The target is a pseudaminic acid biosynthesis-associated methylase from Halobacteria.

Target sequence: MTNRSKQYRYWNGEFGRRYWERHPTTVDGFDDLRTEQWGPGETQSEVMRRFVADIDRESDVLEVGCATGIQLEILSRLGFEDLFGVDFHRWALERAQRDRPALSPIEATATALPFRDGQFDLVFTNETLITVPPAKIDRVMAEIVRCSNEWIWGLEFHADEYTEIEWRGEDDLLWKTDFCERYLENHDLELVDAEVIEYRENDDLDGAFLLRKRDAT

Starting nanobody, numbered sequentially: QVQLQESGGGLVQAGESLRLSCAASGGTFSRYGMGWFRQAPGKEREFVASISLSGSRTYAMDFVKGRFTISRDNSKNTLYLQMNSLKPEDTAVYYCAAARFYYRYQKESKYDYWGQGTQVTVSS

In silico complex, binder last:
Amino acid sequence: MTNRSKQYRYWNGEFGRRYWERHPTTVDGFDDLRTEQWGPGETQSEVMRRFVADIDRESDVLEVGCATGIQLEILSRLGFEDLFGVDFHRWALERAQRDRPALSPIEATATALPFRDGQFDLVFTNETLITVPPAKIDRVMAEIVRCSNEWIWGLEFHADEYTEIEWRGEDDLLWKTDFCERYLENHDLELVDAEVIEYRENDDLDGAFLLRKRDAT
Amino acid sequence: QVQLQESGGGLVQAGESLRLSCAASGGTFSRYGMGWFRQAPGKEREFVASISLSGSRTYAMDFVKGRFTISRDNSKNTLYLQMNSLKPEDTAVYYCAAARFYYRYQKESKYDYWGQGTQVTVSS
């Protein structure tokens, strides 16, 4: 994502502001949205809890595309203390800094993360890879893999092949694919667990996956 | 392509227990979410239980919850269904099936590979 791209301009302009104004701003609100989407017994908090159950709570954690920090707050409630986030959506970061100042959100682009190799034990995305154009996805994934020392987690819209999503009359903003498979094809990673979560009232799918670097050393 | 073969079916009395096994070959078993389905005479095949790739998460339908336990041993490429407190209405052909992902609410269409089935008959 570059500062001149359509993605950067739209997500940092009025289009993005209107999106974030409608987005849930609390963990409980987001969990309610997920129950509406996925059905009874499924929330964002529960999905994250079960996927990170075996990850040491002393871990350093990075969210790429942290938005307002809801997912990082979920992890904080689960006992993680060393939580970091990056995003380029200025309005969302301003909201995160206001509402969750204990989190360390910074503005950065996902194609060039300002971190050292293996700086974090867990690097994760939530509905972030879907905002990355296909031409840049492999560069973003390489940065995520580079920054992780062990764990990579994702929860993203799922499709079997790259599919552009038209959203609010705009194209070239959102894409879905099998992001788990793309990580596995291009990087030496172990697939630890993976789920597809069906939307209750339509044919949409979310994919959640936990990956581990082979020889996590 | 993974191949699946069920075993362990048979005739039992109501209230007894039975353990089904599903042996996998020809692929990497640990990369599949697994499920058990059953089909009673004259009825559509129905979902029974599912288990995640690592075995860390399971789901079972209410009509077997507390009586049936799904498990897997990835080192042996084997899926299990422990069936306790069997009832005559549990009589069916039981199938194991494999999917690329774990699906909590499991439509048959999400499973790419199927075993041939094993008969379980529960007499009253």

All structures and binding effects described here are computed rather than measured.

## Candidate 1: S56G+Y103P

S56G+Y103P is predicted to be damaging. In the parent sequence, Ser56 in CDR2 hydrogen-bonds to target Asp193, and Tyr103 in CDR3 rests against target Val196. Glycine lacks the hydroxyl, while proline removes the aromatic ring and constrains the backbone. The candidate has no reliable pose, and either substitution could be responsible.

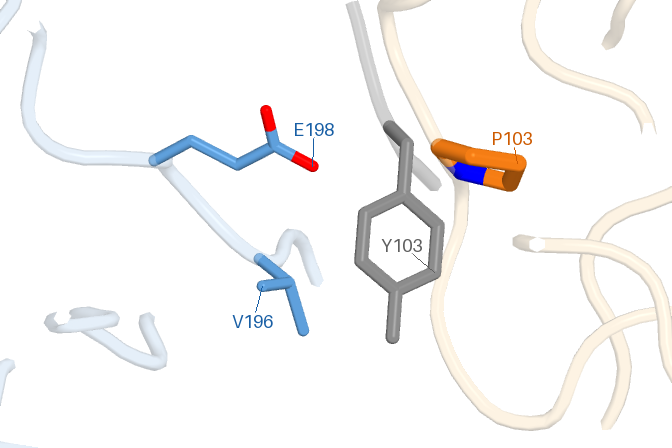
Y103P beside target Val196 and Glu198, with the old side chain gray, the new one orange and target residues blue. Each close-up shows one of several predicted models, with close polar atoms joined by dashes; only those that persist from model to model count as bonds in the text.

## Candidate 2: L53N+R100K

L53N+R100K leaves predicted affinity essentially unchanged. In CDR2, Asn53 keeps the backbone hydrogen bond to target Asp193 but loses leucine's packing against Leu191. In CDR3, Lys100 retains a salt bridge to target Asp178 but gives up arginine's contacts with Glu181. Elsewhere, some backbone hydrogen bonds come and go. The parent sequence stays.

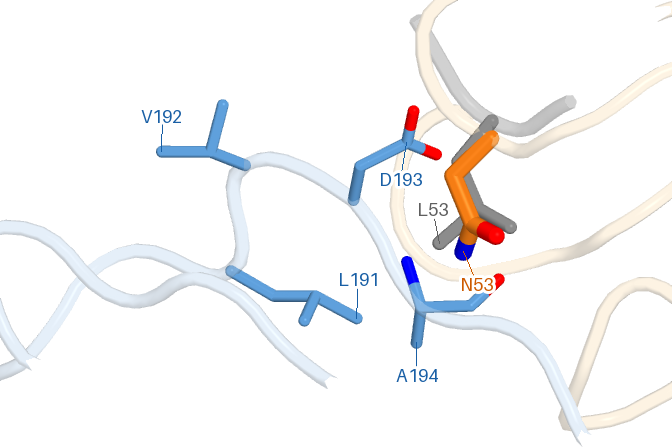
L53N beside the target stretch from Leu191 to Ala194.

## Candidate 3: S54D+R100N

S54D+R100N scores below the parent sequence. Binder Ser54 hydrogen-bonds to target Asp193, so aspartate would bring two negative charges together. Neutral asparagine cannot replace the salt bridges from binder Arg100 to target Asp178 and Glu181. Both changes plausibly suit this acidic surface poorly, though no dependable pose emerges to confirm it.

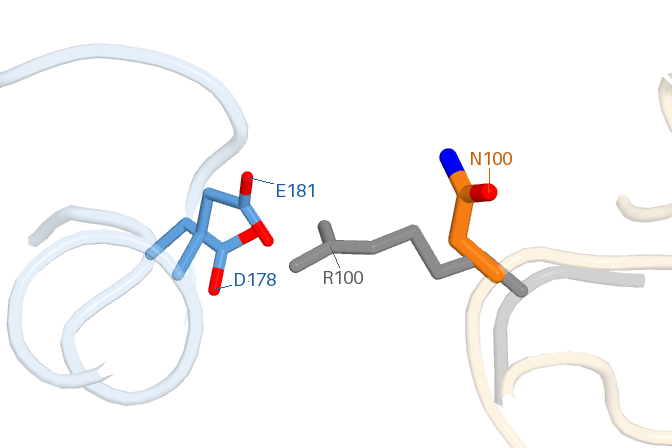
R100N with target Asp178 and Glu181.

## Candidate 4: L53W+Y103F

With L53W+Y103F, predicted affinity decreases. Tryptophan may be too bulky where binder Leu53 meets target Leu191, while phenylalanine keeps the ring that lay against target Val196 but drops its hydroxyl. The placement of this candidate is uncertain, so the cause remains open.

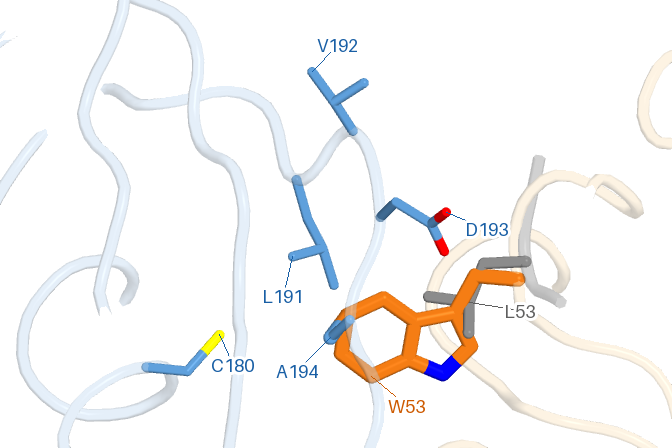
L53W near target Cys180 and Leu191 through Ala194.

## Candidate 5: F101Y+D112N

F101Y+D112N brings a large increase in predicted affinity. In CDR3, Phe101 lies against target His158, Ala194, Glu195 and Val196. Tyr101 keeps these contacts except Glu195, extends to Cys180 and Asp178, and hydrogen-bonds to Asp178. Tyrosine seems well suited to a site that pairs nonpolar surface with a carboxylate.

Binder Arg31 and Tyr105 also gain packing against target Leu191 and Glu198, respectively, while Tyr102 loses a backbone hydrogen bond to target Ala194. Position 112, also in CDR3, makes no lasting contact, although removing its negative charge could help indirectly. Both substitutions enter the parent sequence.

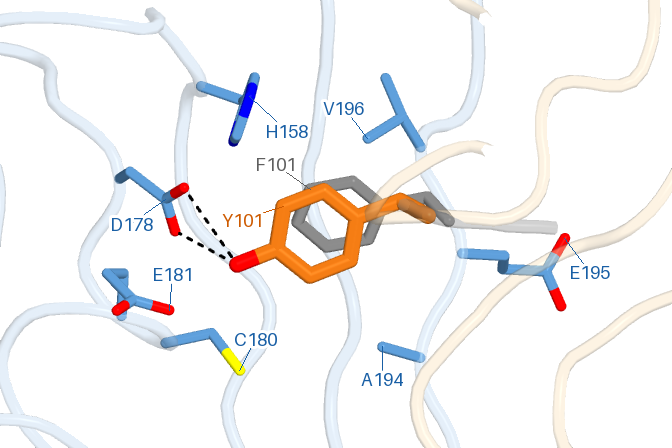
F101Y among target residues including His158, Asp178, Cys180 and Val196.

## Candidate 6: G33A+L53N

G33A+L53N is predicted to be advantageous. Position 33 in CDR1 stays off the target, and Asn53 exchanges leucine's packing on target Leu191 for a light brush along Leu191 to Ala194. Binder Arg31 gains contact with target Leu184, and the Ser54 backbone bonds to target Asp193. The substituted residues' own contacts do not explain the gain; alanine may steady the loop. Both are carried forward.

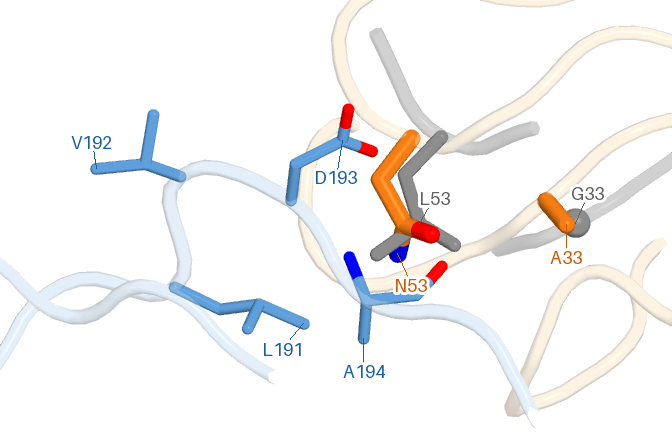
L53N and G33A, with target Leu191 through Ala194.

## Candidate 7: R57K+Y101G

Predicted affinity decreases sharply with R57K+Y101G. Glycine removes the ring and hydrogen bond of binder Tyr101. In CDR2, Arg57 forms salt bridges with target Glu42 and Glu195 and lies against Arg50 despite their like charges. The nanobody now adopts another pose, with Lys57 meeting target Asp160 and Glu181 instead. Keeping the positive charge is not enough to hold the original arrangement in this pair.

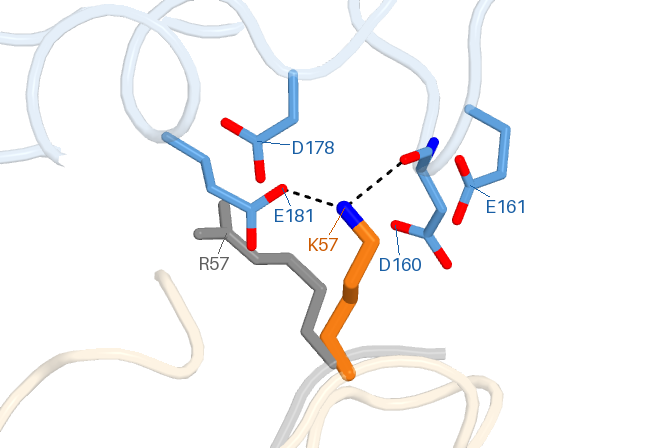
R57K near target Asp160, Glu161, Asp178 and Glu181, with the old binder overlaid on the new pose.

## Candidate 8: R57Q+Y101T

R57Q+Y101T is predicted to be severely damaging. Glutamine lacks the charge that pairs binder Arg57 with target Glu42 and Glu195. Threonine has a hydroxyl but is probably too short to reach target Asp178 or fill the space of the Tyr101 ring. No convincing pose is found.

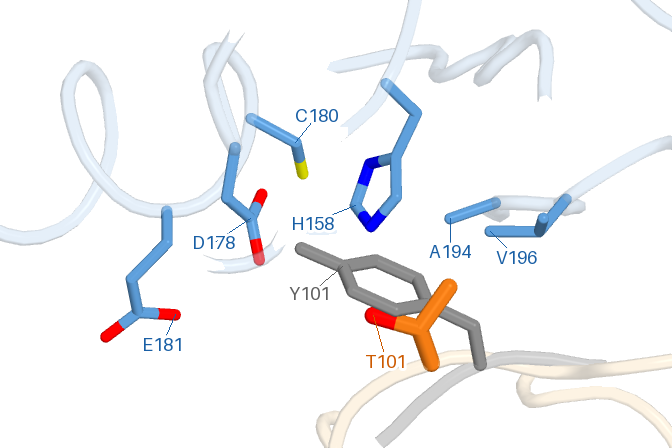
Y101T with target residues including His158, Asp178 and Val196.

## Candidate 9: R100K+R104G

R100K+R104G is predicted to be tolerated, with no clear gain. In the current parent sequence, Arg100 forms a salt bridge with target Glu181; lysine pairs with Asp178 while resting against Glu181. Gly104 in CDR3 loses arginine's hydrogen bond to the backbone of target Trp38, and binder Asn53 gains a backbone bond to target Asp193. Arg104 appears dispensable in this combination, but neither substitution is kept.

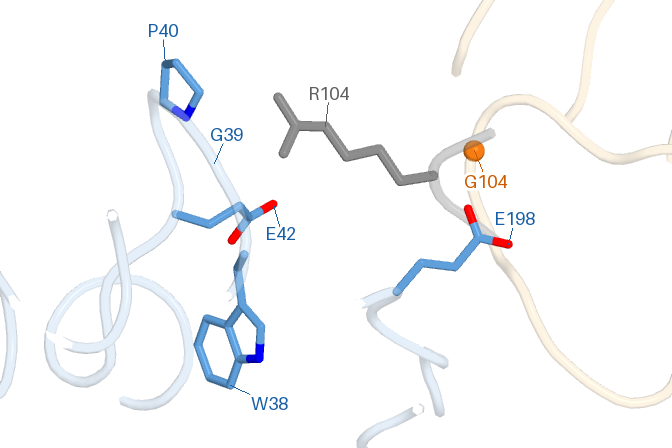
R104G near target Trp38, Gly39, Pro40, Glu42 and Glu198.

## Candidate 10: Y101I+R104G

Y101I+R104G scores far below the parent sequence and has no trustworthy pose. Because R104G was tolerated alongside R100K, suspicion falls mainly on Ile101. Isoleucine is hydrophobic, but its branched side chain offers neither tyrosine's flat ring nor a hydrogen bond to target Asp178.

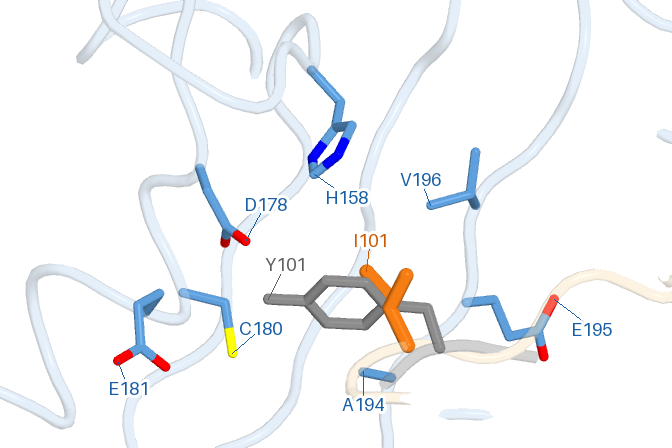
Y101I with target residues including His158, Asp178, Cys180 and Val196.

## Candidate 11: S52P+N53L

S52P+N53L lowers predicted affinity. In CDR2, Pro52 only grazes target Asp193, as serine does, while Leu53 packs against Leu191 and Asp193 more closely than asparagine. However, binder Ser54 loses its backbone bond to Asp193, and Arg31 leaves target Leu184. These reverse the gains that accompanied L53N in candidate 6, so leucine may contribute, as may proline's rigidity.

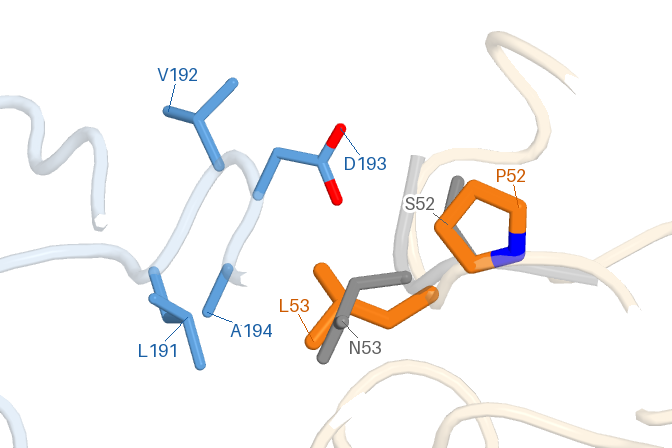
N53L and S52P beside target Leu191 through Ala194.

## Candidate 12: Y101F+Y105L

Y101F+Y105L is predicted to be strongly damaging. Phe101 cannot hydrogen-bond to target Asp178, and Leu105 in CDR3 loses tyrosine's contact with target Glu198. The pose changes, placing Phe101 along target Leu191 to Ala194. Since the starting nanobody holds the original pose with Phe101, the missing hydroxyl alone is unlikely to explain the shift.

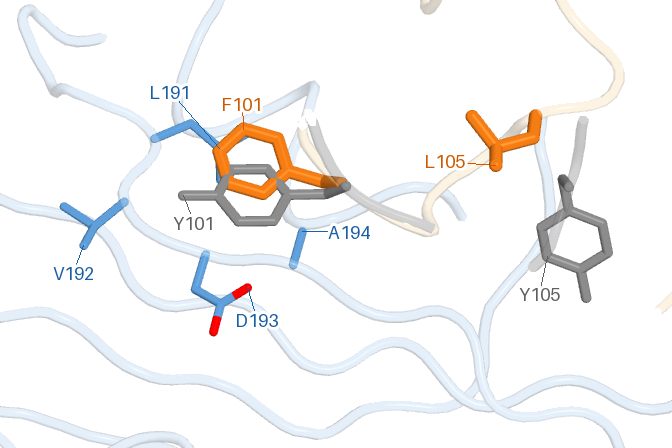
Y101F and Y105L with target Leu191 through Ala194, the old binder overlaid on the new pose.

## Candidate 13: N53G+Y102D

For N53G+Y102D, predicted affinity decreases greatly. Gly53 no longer touches the target. In CDR3, Asp102 preserves the backbone hydrogen bond to target Val196 but loses tyrosine's packing against Glu195, whose charge may repel it. Binder Ser54 also loses its bonds to target Asp193, and Arg31 its contact with target Leu191, suggesting that the disturbance spreads.

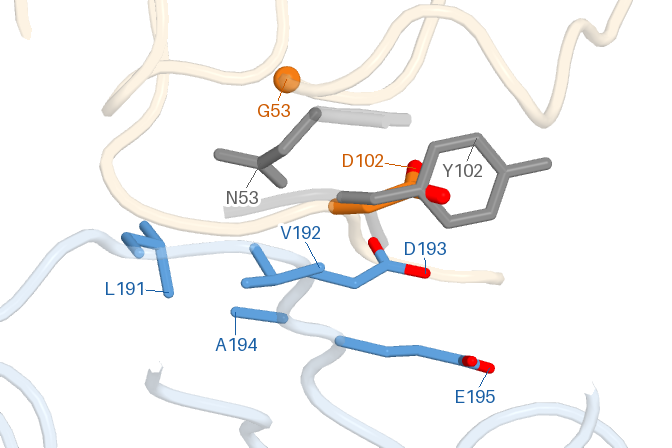
Y102D and N53G along target Leu191 through Glu195.

## Candidate 14: R31Y+R100K

R31Y+R100K scores above the parent sequence. In CDR1, Arg31 pairs with target Glu181 and touches Leu184 and Leu191. Tyr31 instead lies against target Glu190 and Leu191, hydrogen-bonding to the Leu191 backbone and to Arg214. Lys100 now forms salt bridges with both Asp178 and Glu181 of the target, where arginine engaged only Glu181.

Binder Asn53 settles against target Asp193 and bonds to the backbones of Val192 and Ala194, although Ser54 loses its backbone bond to Asp193. Earlier pairs containing R100K were neutral, which hints at Tyr31 as the driver without isolating it. Both substitutions are kept.

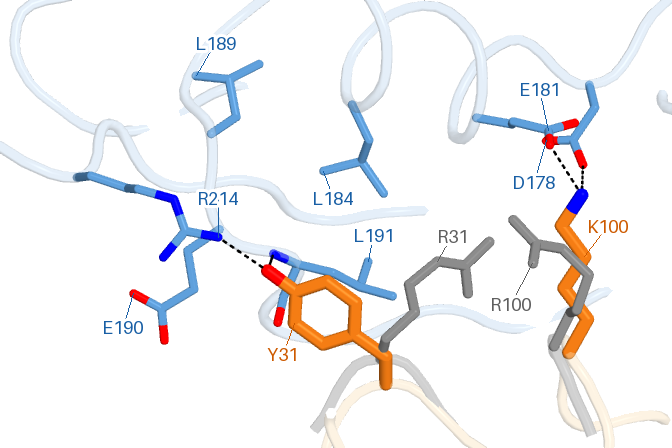
R31Y and R100K with target residues including Asp178, Glu181, Glu190, Leu191 and Arg214.

## The resulting nanobody

Candidate 14 is the best design overall, carrying R31Y+G33A+L53N+R100K+F101Y+D112N. Its modelled interface is confident, and its predicted affinity is far above that of the start.

Final sequence: QVQLQESGGGLVQAGESLRLSCAASGGTFSYYAMGWFRQAPGKEREFVASISNSGSRTYAMDFVKGRFTISRDNSKNTLYLQMNSLKPEDTAVYYCAAAKYYYRYQKESKYNYWGQGTQVTVSS

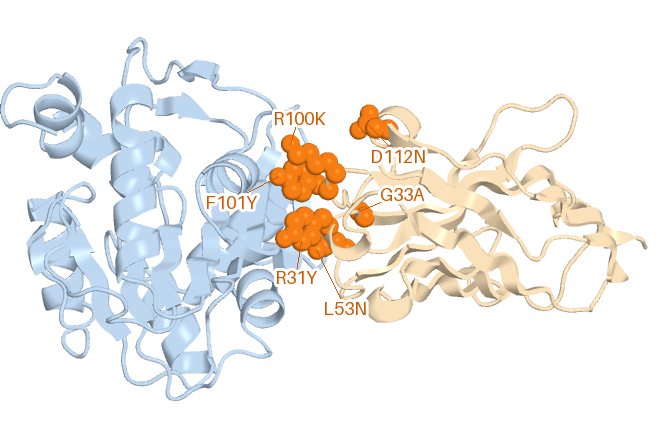
The final complex, with the target pale blue, the binder pale orange and side chains that differ from the start as orange spheres.

## What this target wants

The predictions favor a binder that follows the target strand from Glu190 to Glu198 and complements the acidic residues around it. Tyrosine at binder position 101 appears central, packing among target His158, Cys180, Ala194 and Val196 while bonding to Asp178. Every candidate replacing it fares much worse, though each carries a second substitution. Binder tyrosines 31, 102, 103 and 105 cover more of the strand.

Around target Asp193, the favored side chains are small and polar: Asn53, Ser54 and Ser56. Positive charge suits position 57, where arginine faces target Glu42 and Glu195, and position 100, where lysine or arginine faces Asp178 and Glu181. Binder Arg104 reaches target Glu42 but seems less essential.

With the caveat that all substitutions come in pairs, the predictions discourage acidic residues at 54 or 102, proline at 52 or 103, tryptophan or glycine at 53, and nonaromatic residues at 101.